# Substitutions in a nanobody designed against Cryobacterium inorganic pyrophosphatase

Target, inorganic pyrophosphatase from Cryobacterium: MTILDVTVEIPRGSRNKYSVDHLTGRIRLDRTLLTEMVYPADSGFIENTLGRDGEPLNALVLLEEPTYPGVGISVRPVGVFRMQNEHGPEVKLICVPVADPRWEHVTEITDVAEYTRDGIRHFFEHYKDLEPGRFVIVEGFGERLEAERLVSTAMHAYRSHDSYEN

Starting nanobody and initial template, numbered sequentially: EVQLVESGGGLVQPGGSLRLSCAASGRTFRLYTMGWFRQAPGQEREFVALISRNGAYTDYSDSAKGRFTISRDNAKNTVYLQMNSLKPEDTGVYFCAAKLRKDSDNYYWGQGTQVTVSS

This is the structural model for those sequences.
């Protein structure tokens, strides 16, 4: 079982897009969504990963209660959400908290309620509709094994990149 | 904070080429997706090109696509914009930018370098 460390940037229910400034560690407001939609899950990045686009892998964390920008959570992946945007392909790992027994029986993307998956799909398909030059085309959900392979590759890339820079 | 210094601008004839450079503070450079923007007098700053932290992903505006190439050298803490087949419409101040995240409106900006394309 893969255990990941996620730093939350945007809590569920937020219209504000926050991001961590990795140089200073400070949470910054990036922008406010122009729609009335809110994030359907806590959104953040997976520590010690480097994706093929040169950024950390992103995660959506399914929680009973939302957290706050800057919060670290131990999670395990259960699937992947794939989409395209104006900058190319993007993935988000779908994760559940390790330390919450209410989620212990969710091990695969099909164990996540259809309502929850539909809400994620709908939000990301539409949340940038009013922003000029921005778009999302949703590709769908993939399984836990695919998520674990992406993480393994990204962690390896992170260690190789960090070693090369030193 | 992030410090970005552009260079390589100048006067060039239509059809000519220029290579812009942007030198960045040490470890800061490797932490950011980098981009180039430009601004003509009386106009808003517009996107030109973007390159990911490790150089694996690039993106270009429609006007830059096929003529401009963004690249980076993380060992030298430098990002480049190779501009070929320059047109008078490319005239403006070119700014290096460091992006907090891929889908972010927050940038750290350089001071800019002037590019003038005329006979």
């Amino acid at each position: 079982m893969t255990i990941l460390d996620v730093t939350v940037e945007i809590p569920r229910g937020s219209r504000n897009k926050y991001s961590v400034d990795h140089l200073t560690g400070r949470i910054r407001l990036d922008r406010t969504l122009l729609t009335e939609m809110v994030y359907p899950a806590d959104s953040g990045f997976i520590e010690n990963t480097l994706g093929r686009d040169g950024e950390p892998l992103n995660a959506l964390v399914l929680l009973e209660e939302p957290t706050y920008p800057g919060v670290g959570i131990s999670v395990r992946p259960v699937g992947v959400f794939r989409m395209q945007n104006e900058h190319g392909p993007e993935v988000k790992l779908i994760c559940v908290p390790v330390a919450d027994p209410r989620w212990e029986h969710v091990t695969e993307i099909t164990d996540v309620a259809e309502y929850t998956r539909d809400g994620i799909r709908h939000f990301f398909e539409h949340y940038k509709d009013l922003e000029p030059g921005r778009f999302v085309i949703v590709e769908g959900f993939g399984e836990r094994l695919e998520a674990e392979r992406l993480v393994s590759t990204a962690m390896h890339a992170y260690r190789s990149h960090d070693s090369y820079e030193n | 904070e992030v410090q970005l210094v552009e260079s390589g601008g100048g006067l060039v004839q239509p059809g000519g080429s220029l290579r812009l450079s942007c030198a960045a503070s040490g470890r800061t450079f490797r932490l950011y997706t980098m981009g180039w923007f430009r601004q003509a007098p009386g106009q808003e700053r517009e996107f030109v090109a973007l390159i990911s932290r490790n150089g694996a992903y690039t993106d270009y505006s429609d006007s830059a696509k096929g003529r401009f190439t963004i690249s980076r050298d993380n060992a030298k803490n430098t990002v480049y914009l190779q501009m070929n087949s320059l047109k008078p419409e490319d005239t403006g101040v070119y700014f290096c930018a460091a992006k907090l995240r891929k889908d972010s409106d927050n940038y750290y900006w350089g001071q800019g370098t002037q590019v003038t394309v005329s006979s």

All structures and binding outcomes are predictions from computed models, not measurements.

1. With Asn106Arg in CDR3, the modelled complex seems more loosely bound. Binder Asn106 hydrogen-bonds to target Asp30 and the backbone of target Leu29, whereas the variant cannot be placed reliably. A long, positive side chain may fit poorly near target Arg28. The starting design remains the template.

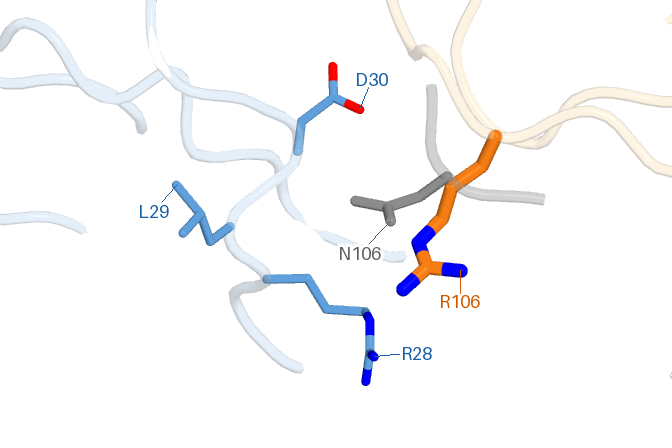
Asn106Arg beside target Arg28, Leu29 and Asp30, with the old side chain gray, the new one orange and target residues blue. Throughout, dashed lines are the polar contacts of just the one model drawn; the discussion ignores those that don't recur across predictions.

2. Against the target, the Tyr57Phe and Tyr107Ala variant is predicted to perform better than the template. In CDR2, Tyr57 rests against target Asp53 and His87 and hydrogen-bonds to the target backbone at His87 and Gly88. Phe57, lacking the hydroxyl, keeps only the Asp53 contact, and binder position 107 has no stable contact in either form. These changes and small rearrangements along CDR3 do not readily explain the gain, and neither substitution can be credited alone. Both enter the template.

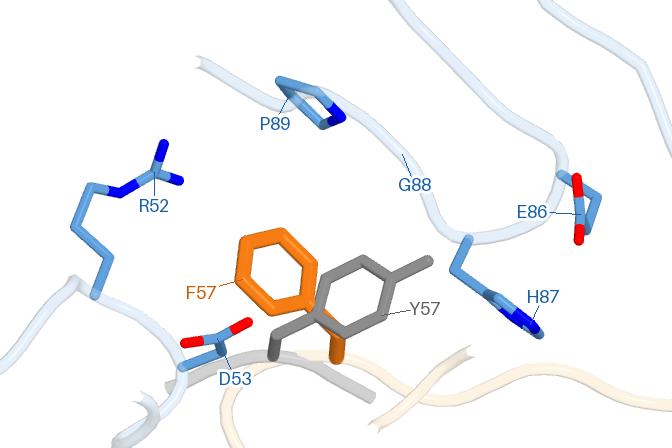
Tyr57Phe near target Arg52, Asp53, His87 and Gly88.

3. For Thr28Leu with Ser104Thr, the prediction is essentially unaffected binding. Both original side chains only graze the target, while the larger Leu28 and Thr104 settle against target Leu23 and Asp30, respectively. Meanwhile, binder Asp103 loses its backbone hydrogen bond to target Arg134 and approaches the like-charged target Glu90, which may offset the added packing. Neither substitution is kept.

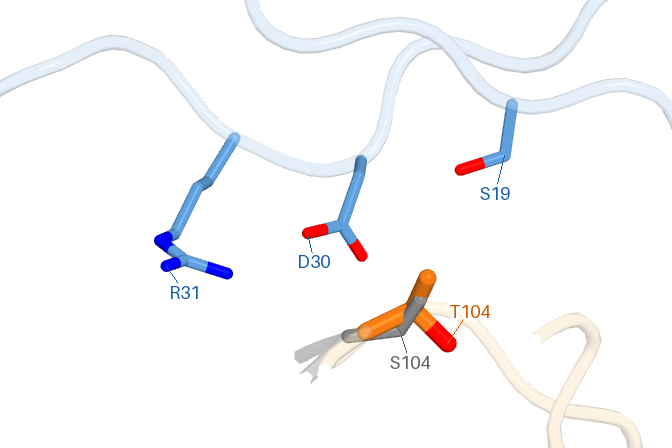
Ser104Thr with target Ser19, Asp30 and Arg31.

4. Under Asn54Ser and Leu100Arg, predicted binding is much worse. Binder Asn54 makes only marginal contact, but Leu100 lies against target Ser19, Asp21 and Arg28. The variant has no dependable binding geometry. Placing a positive charge beside target Arg28 is a plausible cause, although the effect of Asn54Ser cannot be separated. The template stands.

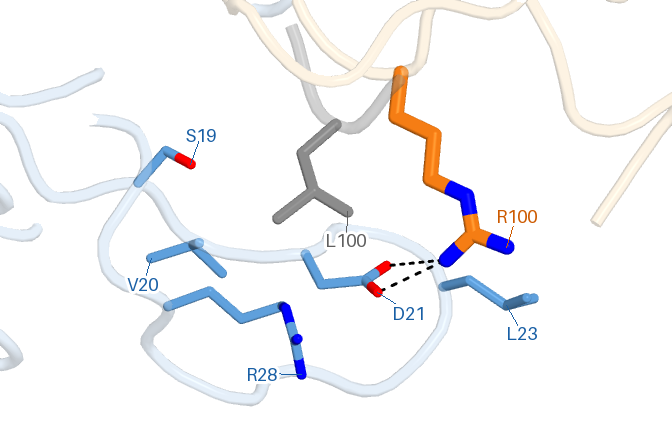
Leu100Arg among target Ser19, Asp21, Leu23 and Arg28.

5. Leu100Lys and Arg101Leu are evaluated together, and the result is a far looser predicted binder than the template. Binder Arg101 forms salt bridges with target Glu9 and Glu55, hydrogen-bonds to target Asn58 and touches target Ser19. Leucine cannot supply those polar interactions, and lysine adds charge where Leu100 offers a nonpolar surface. Either could be responsible, as the variant's placement is uncertain. Both are dropped.

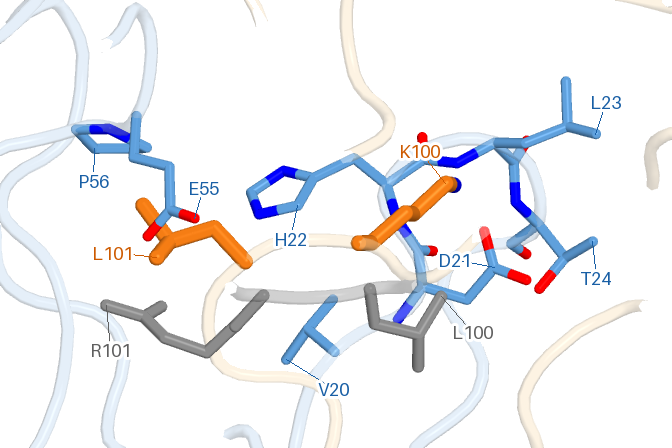
Arg101Leu and Leu100Lys, overlaid on the template pose, near target Asp21, His22, Glu55 and Pro56.

6. Carrying Arg30Tyr and Arg101Phe, the modelled complex appears much less stable than that of the template. Binder Arg30 has no persistent target contact, so suspicion falls on Arg101Phe, though it is not isolated and no reliable pose emerges. An aromatic ring supplies bulk but cannot pair with target Glu9 and Glu55, suggesting that this site needs the positive charge. The template is retained.

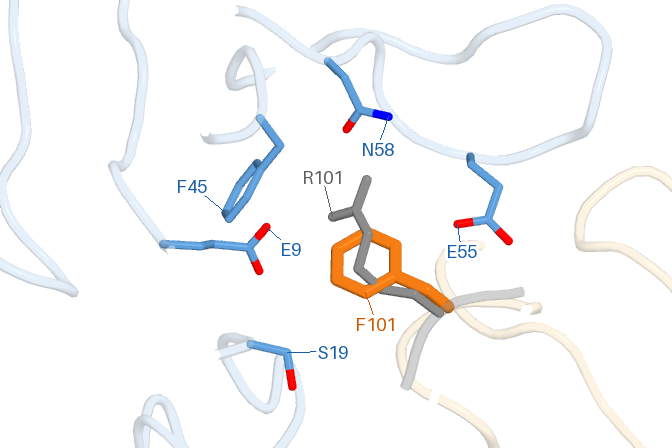
Arg101Phe with target Glu9, Phe45, Glu55 and Asn58.

7. With Asn54Lys and Ala56Val, the computed complex seems more loosely bound. The original CDR2 residues sit lightly against the target loop from Arg52 to Gly54. Their replacements engage the target's C-terminal region instead: Lys54 hydrogen-bonds to the His161 backbone and contacts His161 and Tyr164, and Val56 also meets His161. However, binder Arg53 loses its packing against target Gly54 and Glu55, and binder Leu31 leaves target His22. The new contacts apparently do not repay those losses, and the pair is set aside.

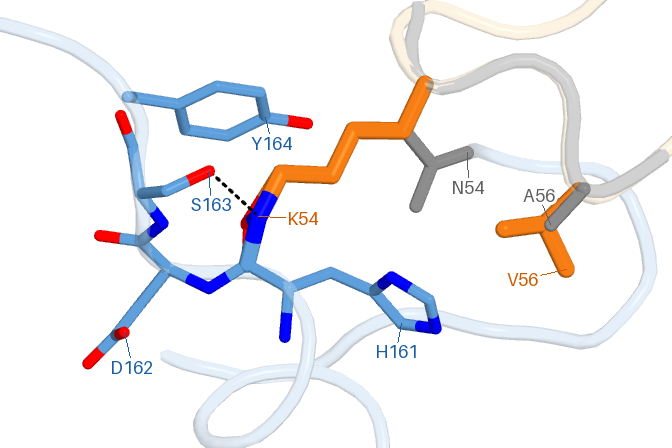
Asn54Lys and Ala56Val near target His161 and Tyr164, with the template overlaid on the new pose.

8. The Ser104Tyr and Asp105Glu variant is predicted to perform far worse than the template. Binder Ser104 lies just within reach of target Ser19, Asp30, Arg31 and Arg134. Binder Asp105 forms a salt bridge with that Arg134 and a backbone hydrogen bond to Asp30. The variant cannot be positioned with confidence, but a bulky ring and a longer acid may crowd this part of CDR3. Neither is carried forward.

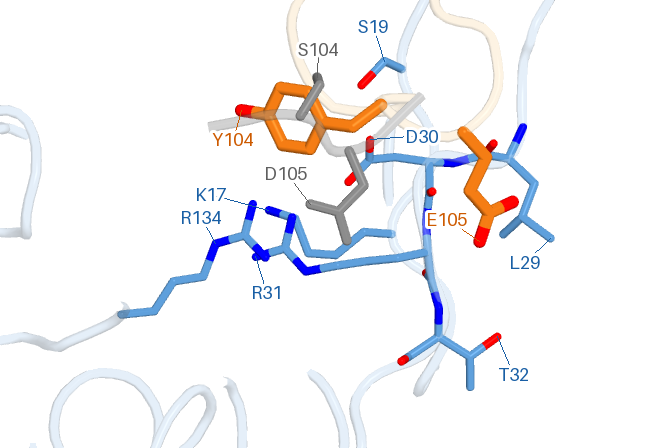
Ser104Tyr and Asp105Glu, overlaid on the template pose, near target Ser19, Asp30, Arg31 and Arg134.

9. For Leu50Ser with Asn54Gln, the prediction is much poorer binding. Binder Leu50 only brushes target His87, and Asn54 only skims target Arg52, Asp53 and Gly54. Such light contacts do not explain so large a loss, and the variant gives no trustworthy pose. Leu50 might support the binder's own loops, or position 54 might suit asparagine particularly well. The template is unchanged.

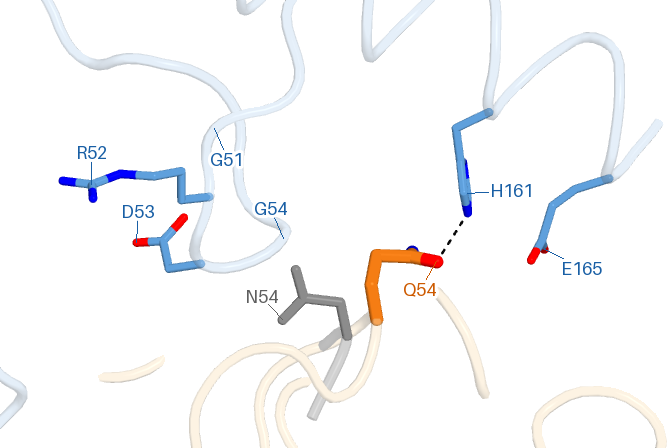
Asn54Gln beside target Arg52, Asp53, Gly54 and His161.

10. Under Arg30Phe and Asp103Asn, predicted binding is about the same. Binder Asp103 forms a salt bridge with target Lys17 and backbone hydrogen bonds to target Arg31 and Arg134, whereas Asn103 makes only glancing contacts. Binder position 30 goes from no stable contact to grazing target Glu165, and binder Ser104 regains a hydrogen bond to target Asp30. The salt bridge thus seems dispensable, perhaps because an acid here also lies near target Glu90. The substitutions are not adopted.

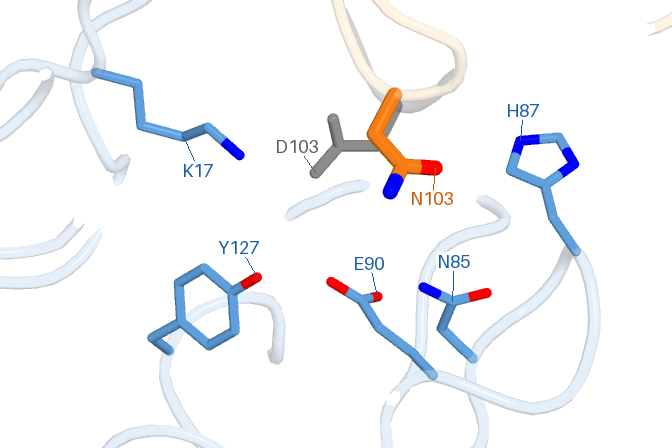
Asp103Asn among target Lys17, Asn85, His87 and Glu90.

11. Thr33Ala and Asp105Asn are evaluated together, and the result is a tighter predicted binder than the template. Binder Asp105 pairs with target Arg134 but also sits close to the negative target Asp30. Neutral Asn105 keeps the backbone hydrogen bond to Asp30 and exchanges the salt bridge for a hydrogen bond to Arg134. Ala33 gives up the threonine's hydrogen bond to target Glu55, against which binder Arg101 now packs. Relief of charge repulsion is a reasonable explanation, but neither substitution is tested alone. This design becomes the template.

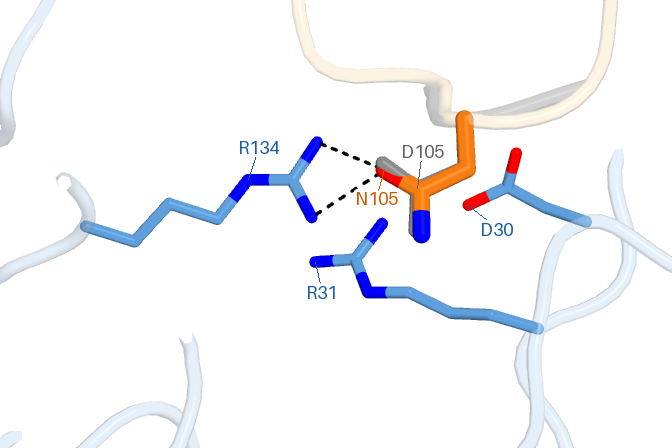
Asp105Asn with target Asp30, Arg31 and Arg134.

12. Carrying Leu100Gly and Asn106Pro, the modelled complex appears far less stable than that of the template. Gly100 loses the leucine's packing against target Ser19, Asp21 and Arg28, and Pro106 loses the hydrogen bonds to target Leu29 and Asp30. The binder shifts, and its Arg53 and Asp103 give up backbone hydrogen bonds to target Asp53 and Arg134, respectively. Lost contacts or altered loop flexibility could account for this, and the design alone cannot apportion the effect. The template stands.

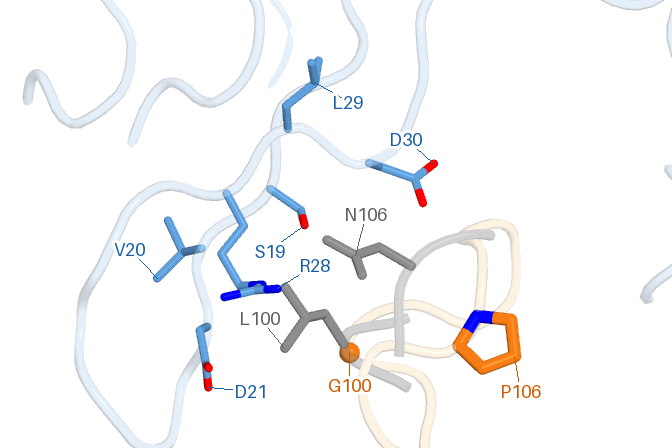
Leu100Gly and Asn106Pro near target Ser19, Asp21, Arg28, Leu29 and Asp30.

13. With Lys102Ser and Tyr108Glu, the computed complex seems much more loosely bound. Binder Lys102 forms a salt bridge with target Asp53, lies against target His87 and hydrogen-bonds through its backbone to target Glu55. Binder Tyr108 hydrogen-bonds to target Asp21 and leans on target Arg28. The variant's geometry is unresolved, but serine cannot replace the salt bridge, and glutamate would bring a like charge toward Asp21. Either may contribute, and both are discarded.

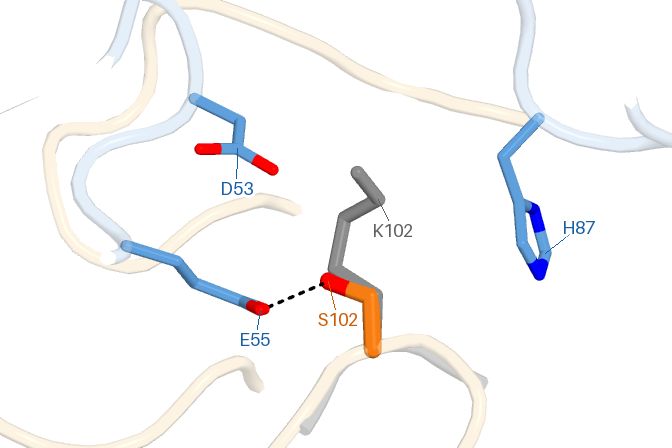
Lys102Ser beside target Asp53, Glu55 and His87.

14. Against the target, the Lys99Leu variant is predicted to perform far worse than the template. Neither side chain contacts the target consistently, and the only change is a new hydrogen bond from binder Asp59 to target His87. The contacts therefore leave the loss unexplained. Lys99 may help shape CDR3, presenting the adjacent Leu100, Arg101 and Lys102 to the target. The lysine is retained.

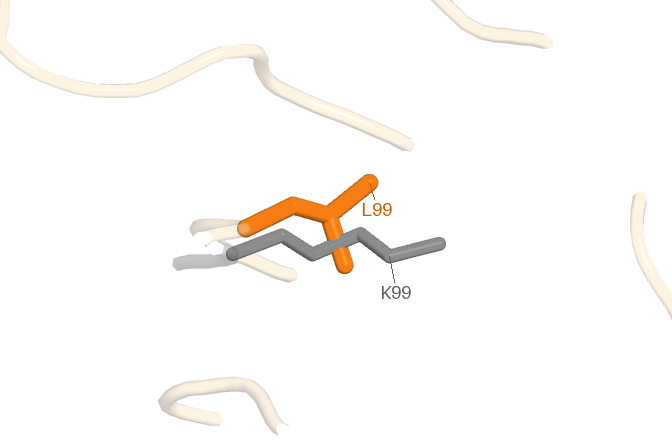
Lys99Leu, with no target residue near enough to be drawn.

15. For Arg27Trp, the prediction is poorer binding. In CDR1, Arg27 has no lasting target contact, while Trp27 packs against target Leu23. Binder Leu31, however, loses its own contact with Leu23. The large ring may merely displace an existing nonpolar contact while disturbing the loop. The template is unchanged.

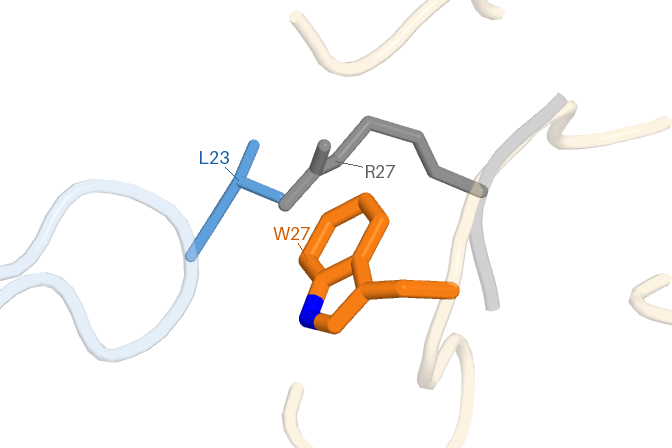
Arg27Trp near target Leu23, with the template overlaid on the new pose.

16. Under Asn106Pro alone, predicted binding is better. The asparagine's hydrogen bonds to target Leu29 and Asp30 disappear, and Pro106 makes no stable target contact. Binder Asp59 gains a hydrogen bond to target His87, binder Asp103 nears target Glu90, and binder Arg101 loses its packing against target Glu55 but keeps the salt bridge. These contacts do not clearly explain the gain; proline may instead restrict CDR3 to a favorable shape. The result also implicates Leu100Gly, alone or in combination with the proline, in the loss seen in design 12. Asn106Pro is kept.

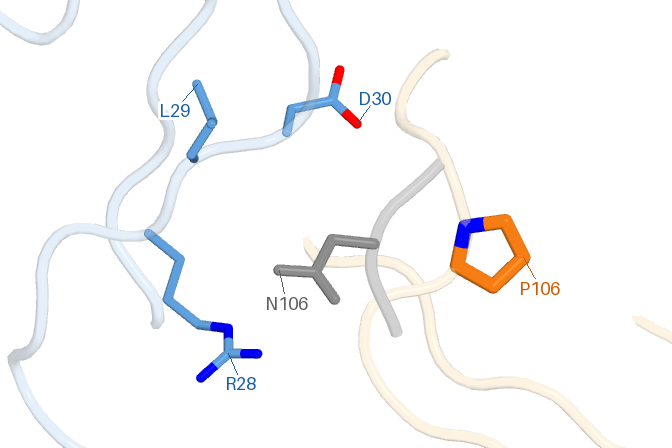
Asn106Pro beside target Arg28, Leu29 and Asp30.

The best design overall is design 16, which carries Thr33Ala, Tyr57Phe, Asp105Asn, Asn106Pro and Tyr107Ala. It is predicted to bind far better than the starting nanobody, and its interface is modelled with moderate confidence.

Final sequence: EVQLVESGGGLVQPGGSLRLSCAASGRTFRLYAMGWFRQAPGQEREFVALISRNGAFTDYSDSAKGRFTISRDNAKNTVYLQMNSLKPEDTGVYFCAAKLRKDSNPAYWGQGTQVTVSS

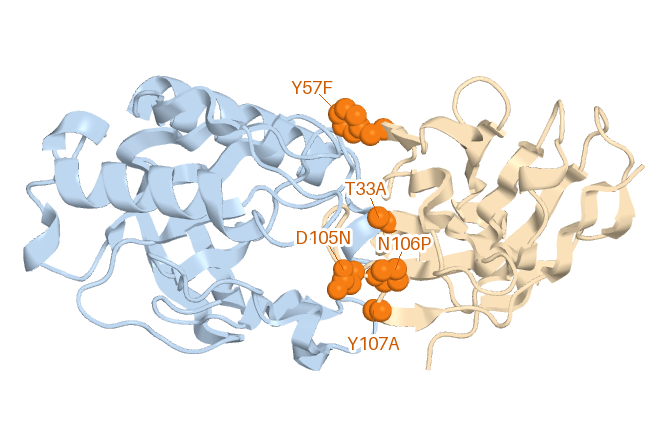
The whole final complex, with the target pale blue, the binder pale orange and side chains that differ from the start as orange spheres.

Against this target, the predictions favor an interface centered on CDR3. Binder position 100 suits a nonpolar leucine lying against target Ser19, Asp21 and Arg28. Positive side chains follow, with Arg101 pairing with target Glu9 and Glu55 and Lys102 with target Asp53, while Tyr108 offers a hydroxyl to target Asp21 and a ring to target Arg28. Every design that alters these residues is predicted to bind much worse, although each carries two substitutions. Binder Lys99 is also worth preserving despite its lack of direct contact. Around this core, binder Tyr32 meets target Asp21 and Leu23, and CDR2, including Phe57, covers the target from Arg52 to Glu55.

Near target Asp30, the predictions favor a neutral hydrogen-bonding residue at binder position 105, as tested alongside Ala33, and proline over asparagine or arginine at 106. Binder position 103 appears to tolerate an acid or an amide, and 104 a small serine or threonine. The predictions disfavor designs that put a positive charge or glycine at 100, make 101 hydrophobic, enlarge 104 and 105 together, or replace Asn54. They also disfavor larger peripheral side chains that gain new contacts at the expense of existing ones.